# A nanobody against a DUF1330 protein, substitution by substitution

A tyrosine sits on a helix of our target, a DUF1330 domain-containing protein, with an arginine one turn away and a small alanine next door. The nanobody variants compared here are aimed at this patch of aromatic, charged and aliphatic surface. All structures and outcomes are computed predictions, and none has been checked by experiment.

Target sequence: MAAYVISEVEVRDIEAMERYRALAAGSIAQYGGRYLVRGGPAETVEGGPPAKTLIIVEFPSMARLREWYASPEYAQALDERWRALDRRLIFVEGAAPA

Starting nanobody: EVQLVESGGGLVQPGGSLRLSCAASGFTEEPYVDSWVRQAPGKGLEWVATIWEITGYIDYVDSVKGRFTISRDNAKKSLYLQMNSLRAEDTAVYYCARIDLGPRGSYYRGQGTLVTVSS

Predicted structure:
Amino acid sequence: MAAYVISEVEVRDIEAMERYRALAAGSIAQYGGRYLVRGGPAETVEGGPPAKTLIIVEFPSMARLREWYASPEYAQALDERWRALDRRLIFVEGAAPA
Amino acid sequence: EVQLVESGGGLVQPGGSLRLSCAASGFTEEPYVDSWVRQAPGKGLEWVATIWEITGYIDYVDSVKGRFTISRDNAKKSLYLQMNSLRAEDTAVYYCARIDLGPRGSYYRGQGTLVTVSS
Repeated sequence: MAAYVISEVEVRDIEAMERYRALAAGSIAQYGGRYLVRGGPAETVEGGPPAKTLIIVEFPSMARLREWYASPEYAQALDERWRALDRRLIFVEGAAPA
Repeated sequence: EVQLVESGGGLVQPGGSLRLSCAASGFTEEPYVDSWVRQAPGKGLEWVATIWEITGYIDYVDSVKGRFTISRDNAKKSLYLQMNSLRAEDTAVYYCARIDLGPRGSYYRGQGTLVTVSS
């Protein structure tokens, strides 16, 4: 089953965010991930506070997603992340195929 | 000051065993993800194994499955890698790494310990 990284992002430093974004995208691609949402316009229709910037990445499985997150390739992006942004990061397993 | 210190590397013959240790100190009580990564001579870093503290999830790179075992001792604040059936291609500097899952999500890596598998 596919698995998803959902990131609700608030940018802290634009230059660091550009460095993080490039490194993160490279690591995601290397582990079979693909972006489904990458900061596209979002509308809060009901409930909650205003939408933050949303990133959604699909991986082939939860195992590959976790491998990516712990990888030395993603670690390079993590060196920039703490300056670049604040986030809530959620890993979720996709629905079983119909 | 946070530290990760690896030990237990050395010279071993093919087919042999070795146990690596990683002592963690100075970390807060936040959840974490611990890994072993390695760098063979002239190569980049390769992920080897990971253990997720909260869930207990463990996984390995395919080339070491069945031969290597990652484990933790929470009382000793230590991460281990038991390496059995060692091969020449396992020769590398081995690093332990931690992702602190607290608000900043910081990444840490030790200085490494050398494992040489040779006749």

Numbering runs sequentially along each chain and follows no antibody scheme. At the start, the binder's second hypervariable loop, CDR2, meets target Arg66, Tyr69, Ala70 and Phe91. CDR3 also reaches Tyr69, along with target Ala75, Leu78 and Arg81, while the framework covers target Glu67 and Pro72. Each round is compared with the parent sequence, meaning the best design up to that point.

## Round 1: arginine 104 to tyrosine

Here arginine 104 to tyrosine, in CDR3, is examined. Predicted binding is diminished by it. Binder Arg104 makes a backbone hydrogen bond with target Arg81, but the tyrosine variant cannot be placed reliably, so its contacts offer no explanation. Arg104 stays.

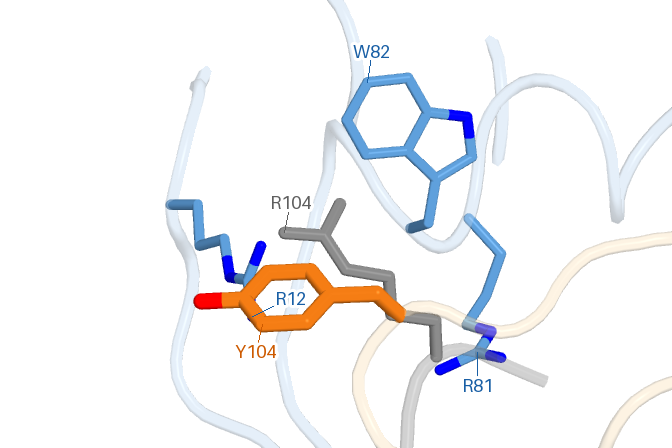
Arginine 104 (gray, the old side chain) to tyrosine (orange, the new), with target Arg12, Arg81 and Trp82 in blue. Only one of the repeated predictions is pictured each time, with dashes for its possible hydrogen bonds; the description keeps to bonds found in a majority of the models.

## Round 2: tryptophan 52 to phenylalanine

Changing tryptophan 52 to phenylalanine is expected to make binding much weaker. This CDR2 tryptophan lies against target Arg66, Tyr69 and Phe91, and the variant has no dependable pose. A single ring may be too small to span that surface, so aromatic character alone seems insufficient. Trp52 is kept.

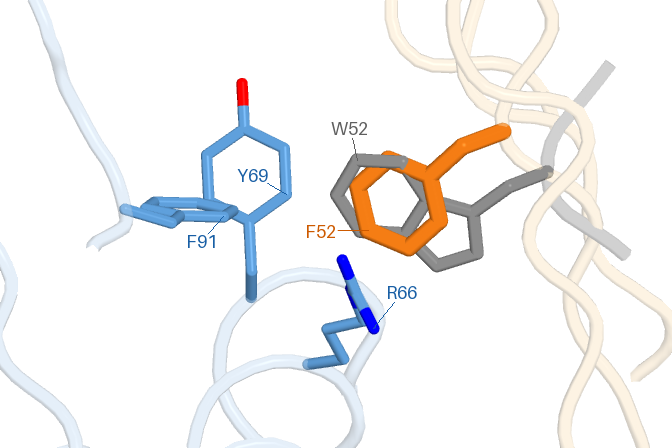
Tryptophan 52 to phenylalanine, beside target Arg66, Tyr69 and Phe91.

## Round 3: serine 35 to histidine

With serine 35 changed to histidine, the nanobody is predicted to bind far worse. Ser35, in CDR1, only grazes target Ala70. The variant's position on the target is uncertain, but a histidine ring may need more room than this spot offers. The serine remains.

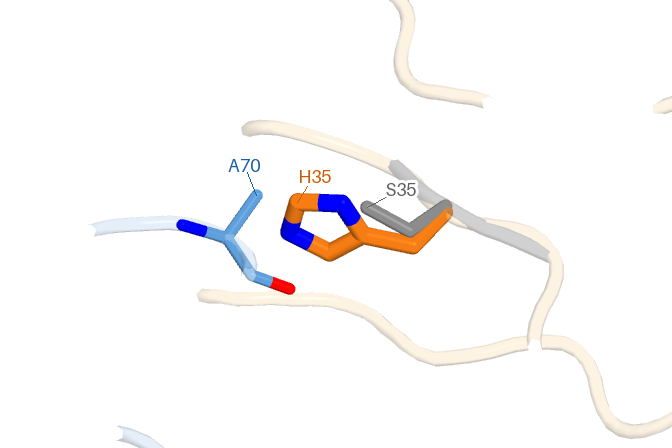
Serine 35 to histidine near target Ala70, with the variant laid onto the earlier design's pose.

## Round 4: leucine 101 to alanine

This round examines leucine 101 to alanine, which greatly diminishes predicted binding. In the parent sequence, this CDR3 leucine rests on target Tyr69. The variant yields no trustworthy complex, perhaps because a methyl group cannot cover the ring as leucine does. Leu101 is retained.

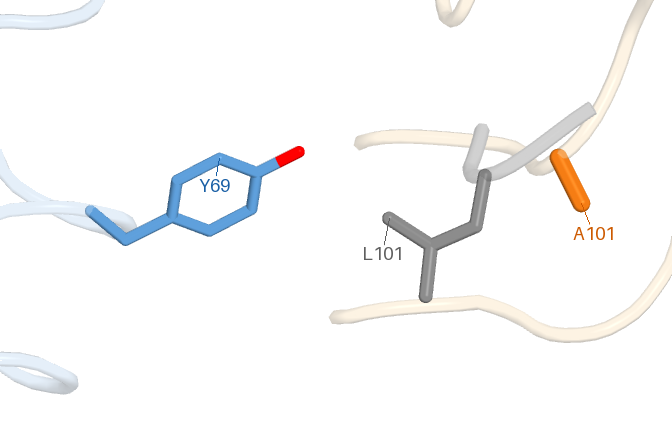
Leucine 101 to alanine near target Tyr69, with the variant superimposed on the earlier design's pose.

## Round 5: proline 103 to leucine

Switching proline 103 to leucine is expected to tighten binding. The CDR3 proline merely brushes target Arg81, whereas leucine settles against target Trp82. A nonpolar side chain suits that indole ring, and the benefit apparently outweighs a new approach between the positive charges of binder Arg104 and target Arg81. Leu103 joins the parent sequence.

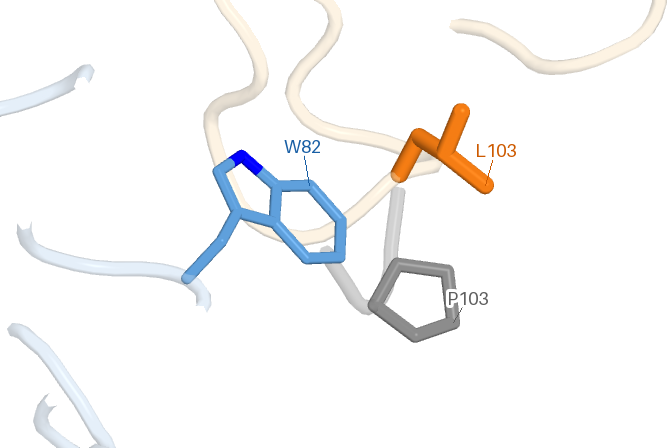
Proline 103 to leucine beside target Trp82, with the old binder laid onto the new pose.

## Round 6: arginine 104 to tyrosine, next to Leu103

With arginine 104 changed to tyrosine in this new setting, the nanobody is predicted to bind worse. Here binder Arg104 touches target Trp82 and forms a salt bridge with Asp86, although it lies near the target's positive Arg12 and Arg81.

Tyrosine keeps only the backbone hydrogen bond with Arg81, and binder Leu103 also loses Trp82. Relieving charge repulsion seems not to repay those losses, so Arg104 stays.

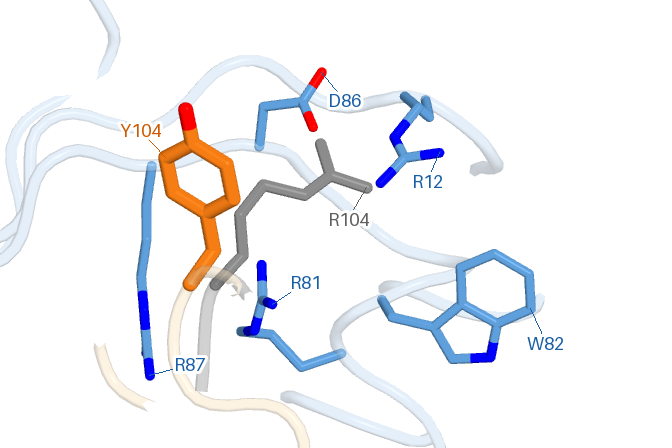
Arginine 104 to tyrosine, among target Arg12, Arg81, Trp82, Asp86 and Arg87.

## Round 7: threonine 55 to aspartate

Here the substitution is threonine 55 to aspartate, and predicted binding is enhanced. The CDR2 threonine has no consistent partner, while aspartate forms a salt bridge with target Arg66. The gain likely comes from pairing the charge of an arginine that binder Trp52 and Tyr57 already lean on. Asp55 is carried forward.

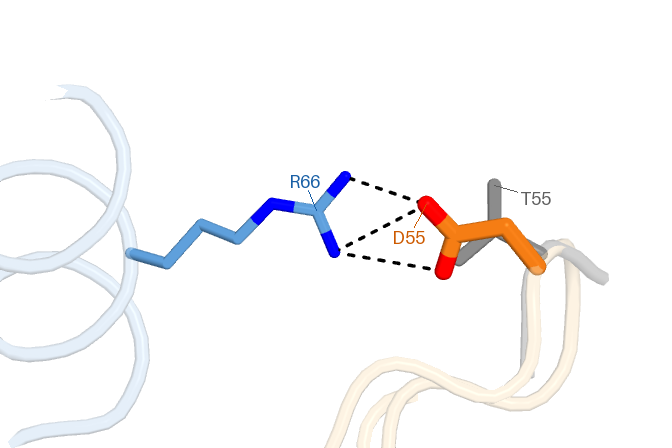
Threonine 55 to aspartate, beside target Arg66.

## Round 8: aspartate 55 to glutamate and isoleucine 99 to methionine

Combining aspartate 55 to glutamate with isoleucine 99 to methionine is expected to weaken binding sharply. In the parent sequence, Asp55 pairs with target Arg66, and Ile99 in CDR3 contacts target Tyr69 and Leu78. The variant has no reliable pose. Both replacements are longer and more flexible, which could spoil the fit, but their effects cannot be separated. Neither is kept.

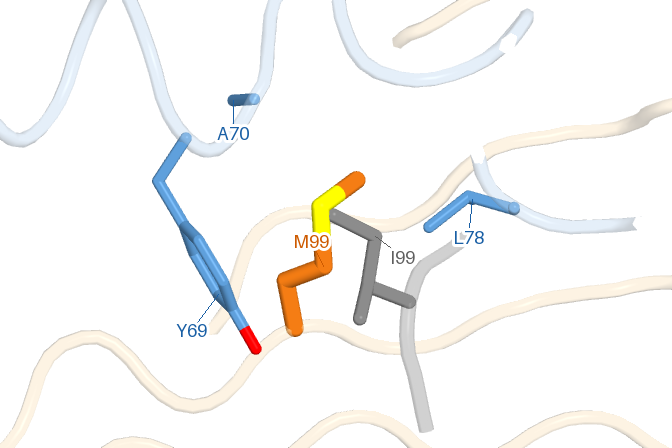
Isoleucine 99 to methionine, with target Tyr69, Ala70 and Leu78.

## Round 9: arginine 104 to proline

With arginine 104 changed to proline, modelled binding is worse. Arginine's hydrogen bond with target Arg81 and salt bridge with Asp86 disappear, and proline only skims Arg81 and Trp82. Like tyrosine, it cannot pair with Asp86, and its ring may also constrain the loop. Arg104 remains.

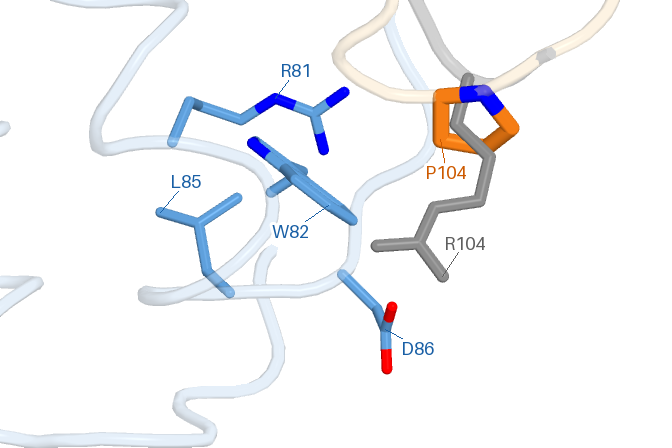
Arginine 104 to proline, with target Arg81, Trp82, Leu85 and Asp86.

## Round 10: tyrosine 57 to lysine

Next comes tyrosine 57 to lysine, in CDR2, which lowers predicted binding. Both side chains lie along target Arg66, but lysine brings a positive charge that probably suits arginine less than an aromatic face does. Binder Asp59 is no longer close to the similarly charged target Glu67, yet that does not rescue the variant. Tyr57 stays in the parent sequence.

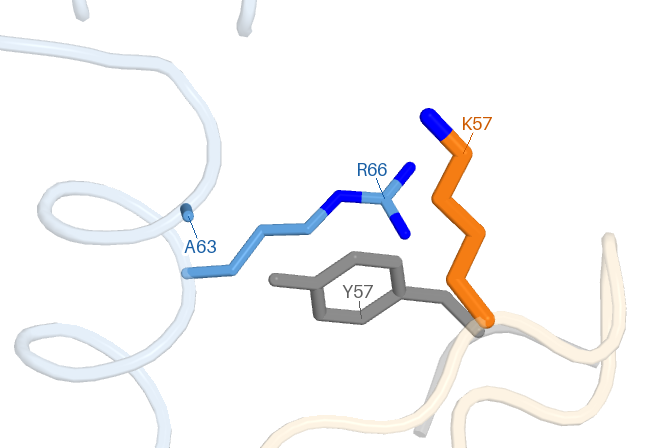
Tyrosine 57 to lysine, beside target Ala63 and Arg66.

## Round 11: tryptophan 52 to glutamate

Changing tryptophan 52 to glutamate is expected to make binding far weaker. Glutamate could in principle pair with target Arg66, but no convincing complex emerges. As with phenylalanine, the likely cost is the broad ring system that reaches target Arg66, Tyr69 and Phe91 together. Trp52 is retained.

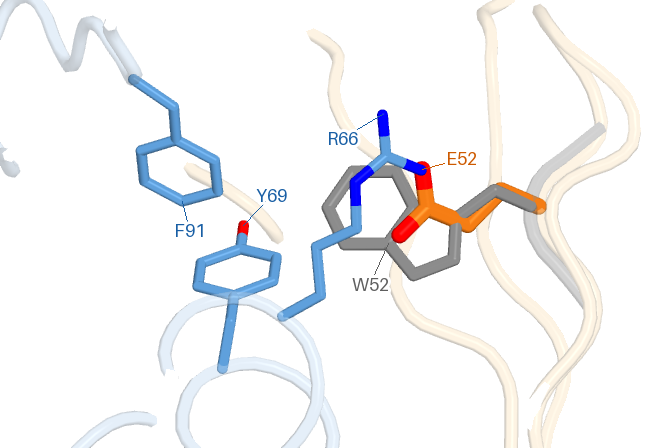
Tryptophan 52 to glutamate near target Arg66, Tyr69 and Phe91, with the variant laid onto the earlier design's pose.

## Round 12: serine 106 to aspartate

With serine 106 changed to aspartate, the nanobody is predicted to bind less well. The CDR3 serine sits against target Trp82. Aspartate gives that up for a glancing contact with target Arg81 and forms no salt bridge, which suggests that a nearby opposite charge is not enough without suitable geometry. Ser106 is kept.

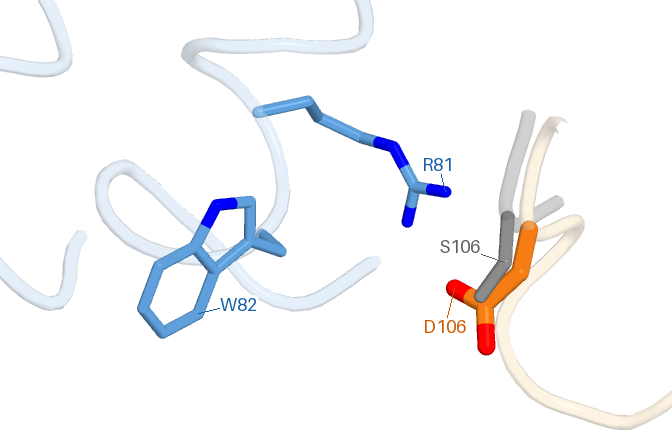
Serine 106 to aspartate, with target Arg81 and Trp82.

## Round 13: threonine 50 to isoleucine and tyrosine 57 to tryptophan

Here threonine 50 to isoleucine and tyrosine 57 to tryptophan are examined together. Predicted binding is enhanced by this CDR2 pair. Isoleucine keeps threonine's contact with target Ala70 and adds Glu67, while tryptophan stays on target Arg66 and extends to Ala63. In the binder's framework, Trp47 gains a hydrogen bond to target Tyr31.

Fuller coverage of the helix is a plausible cause, though neither substitution can be credited alone. Both enter the parent sequence.

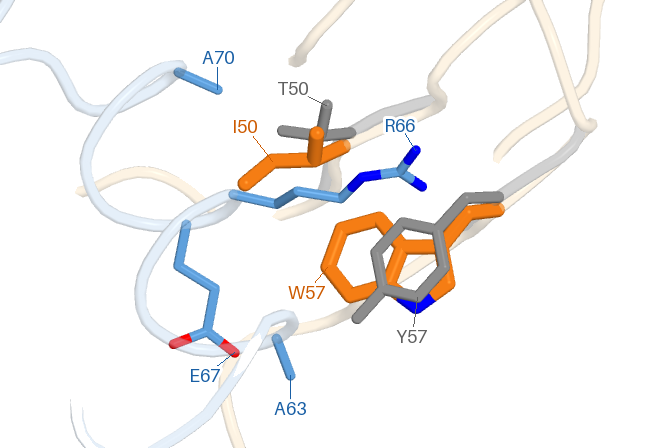
Threonine 50 to isoleucine and tyrosine 57 to tryptophan, with target Ala63, Arg66, Glu67 and Ala70.

## Round 14: glycine 105 to alanine

Switching glycine 105 to alanine is expected to leave binding about the same. Either residue at this CDR3 position makes only faint contact with target Tyr69, Leu78 and Arg81. The added methyl seems to fit without contributing much, and the parent sequence keeps glycine.

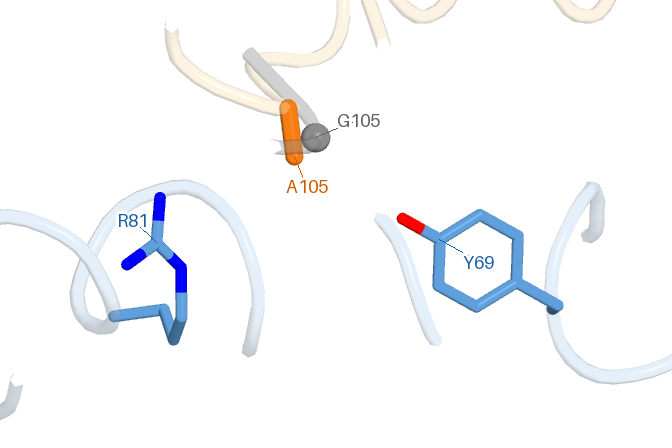
Glycine 105 to alanine, near target Tyr69 and Arg81.

## Round 15: tyrosine 107 to valine

With tyrosine 107 changed to valine in CDR3, computed binding is worse. Both residues meet target Ala75 and Leu78, so the contact partners do not explain the drop. Valine may simply cover less of this nonpolar patch. Tyr107 stays.

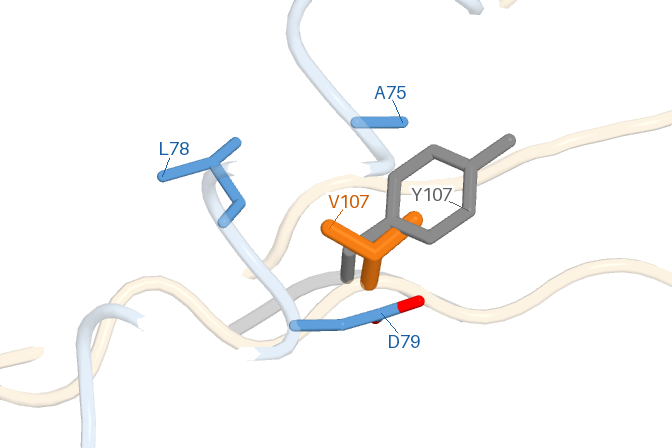
Tyrosine 107 to valine, with target Ala75, Leu78 and Asp79.

## Round 16: serine 35 to glycine

This round tests serine 35 to glycine, and predicted binding is diminished. Serine's light touch on target Ala70 is lost, although binder Ile99 now reaches that alanine. Removing the side chain may leave a gap or loosen the local backbone. Ser35 is retained.

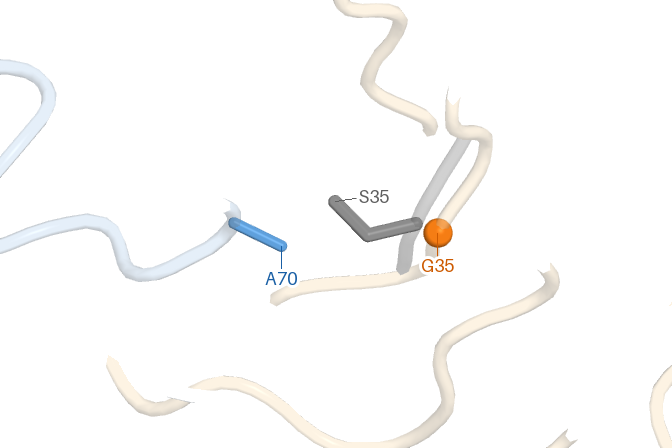
Serine 35 to glycine, near target Ala70.

## Round 17: isoleucine 50 to phenylalanine

Changing isoleucine 50 to phenylalanine is expected to weaken binding greatly. Isoleucine fits against target Glu67 and Ala70, whereas the ring contacts Arg66 and Glu67, with binder Ile99 picking up Ala70. Phenylalanine is probably too bulky to sit where threonine and isoleucine do. Ile50 remains.

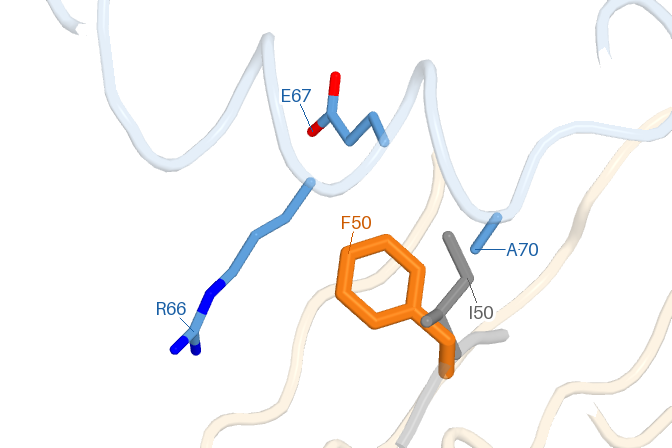
Isoleucine 50 to phenylalanine, with target Arg66, Glu67 and Ala70.

## Round 18: isoleucine 99 to threonine

With isoleucine 99 changed to threonine, the nanobody is predicted to bind worse. Isoleucine bridges target Tyr69 and Leu78, while threonine reaches only Tyr69. A shorter, polar side chain seems a poorer match for this hydrophobic spot, even with similar branching. Ile99 is kept.

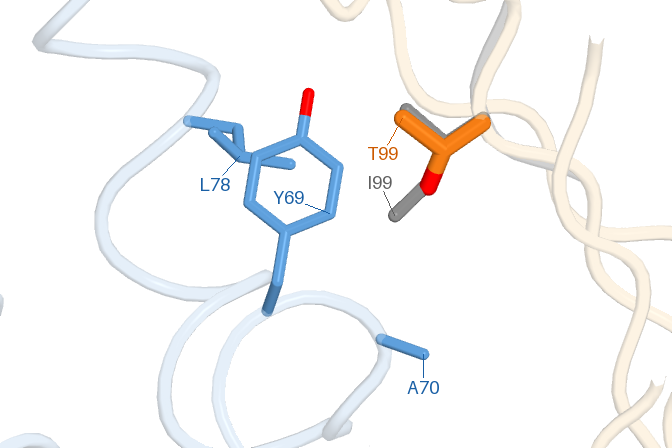
Isoleucine 99 to threonine, with target Tyr69, Ala70 and Leu78.

## Round 19: serine 35 to tyrosine

Here serine 35 to tyrosine is examined. Predicted binding falls steeply. Where serine hardly reaches target Ala70, tyrosine presses against it and hydrogen bonds to its backbone, and binder Ile99 gains contact with it too.

Meanwhile, binder Val37 loses target Pro72, and binder Trp47 loses its hydrogen bond to target Tyr31. The ring may wedge the framework away from the target, a crowding effect that would also fit the histidine result. Ser35 stays.

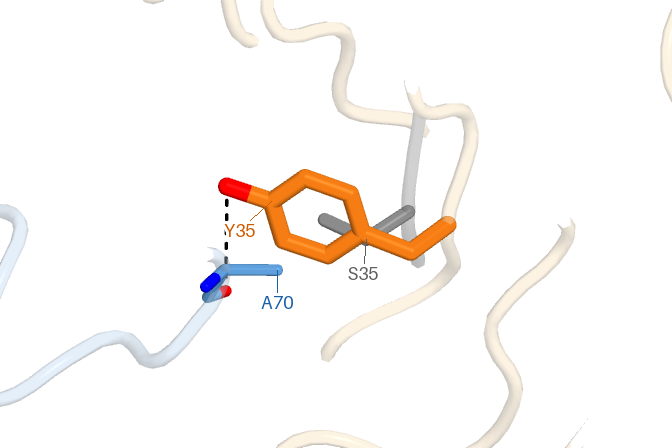
Serine 35 to tyrosine, beside target Ala70.

## The resulting design

The best design of the series is the one from round 13. It carries proline 103 to leucine, threonine 55 to aspartate, threonine 50 to isoleucine and tyrosine 57 to tryptophan. It is predicted to bind far better than the start, and its interface is modelled with confidence.

Final sequence: EVQLVESGGGLVQPGGSLRLSCAASGFTEEPYVDSWVRQAPGKGLEWVAIIWEIDGWIDYVDSVKGRFTISRDNAKKSLYLQMNSLRAEDTAVYYCARIDLGLRGSYYRGQGTLVTVSS

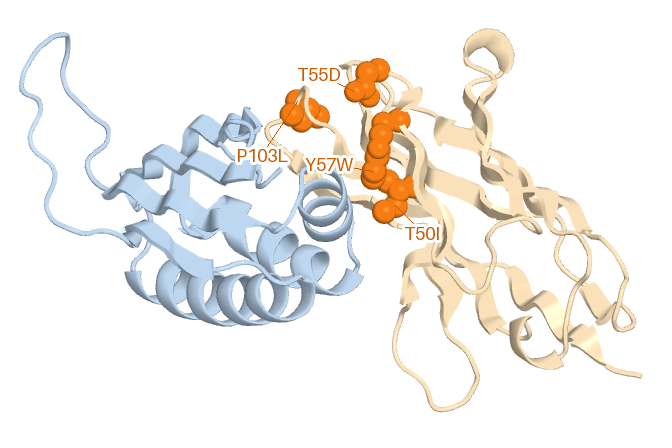
The whole final complex, with the target in pale blue, the binder in pale orange and the side chains that differ from the start as orange spheres.

## What this target wants from a binder

The predictions favor a hydrophobic core around target Tyr69 and Leu78. The binder supplies a broad aromatic at Trp52, aliphatic side chains at Ile99 and Leu101, and a ring at Tyr107. A smaller side chain at any of these positions lowers predicted binding, most severely at 52 and 101. Framework Val37, Leu45 and Trp47 surround target Pro72, though no variant tests them directly.

Around target Arg66, the favored arrangement is an aspartate at binder position 55 and an aromatic ring at 57, with Trp57 and Ile50 supported as a pair. In CDR3, leucine is preferred to proline at 103, and arginine to tyrosine or proline at 104. The reasons there are less secure, since their contacts with target Trp82 and Asp86 do not persist in the final model.

The predictions argue against a positive charge at binder position 57, aspartate at 106, and a ring at 50 or 35, where space near target Ala70 appears limited. Position 35 does best with a small serine, ahead of both glycine and the larger residues tried. A new contact there seems of little use if it comes at the expense of the surrounding interface.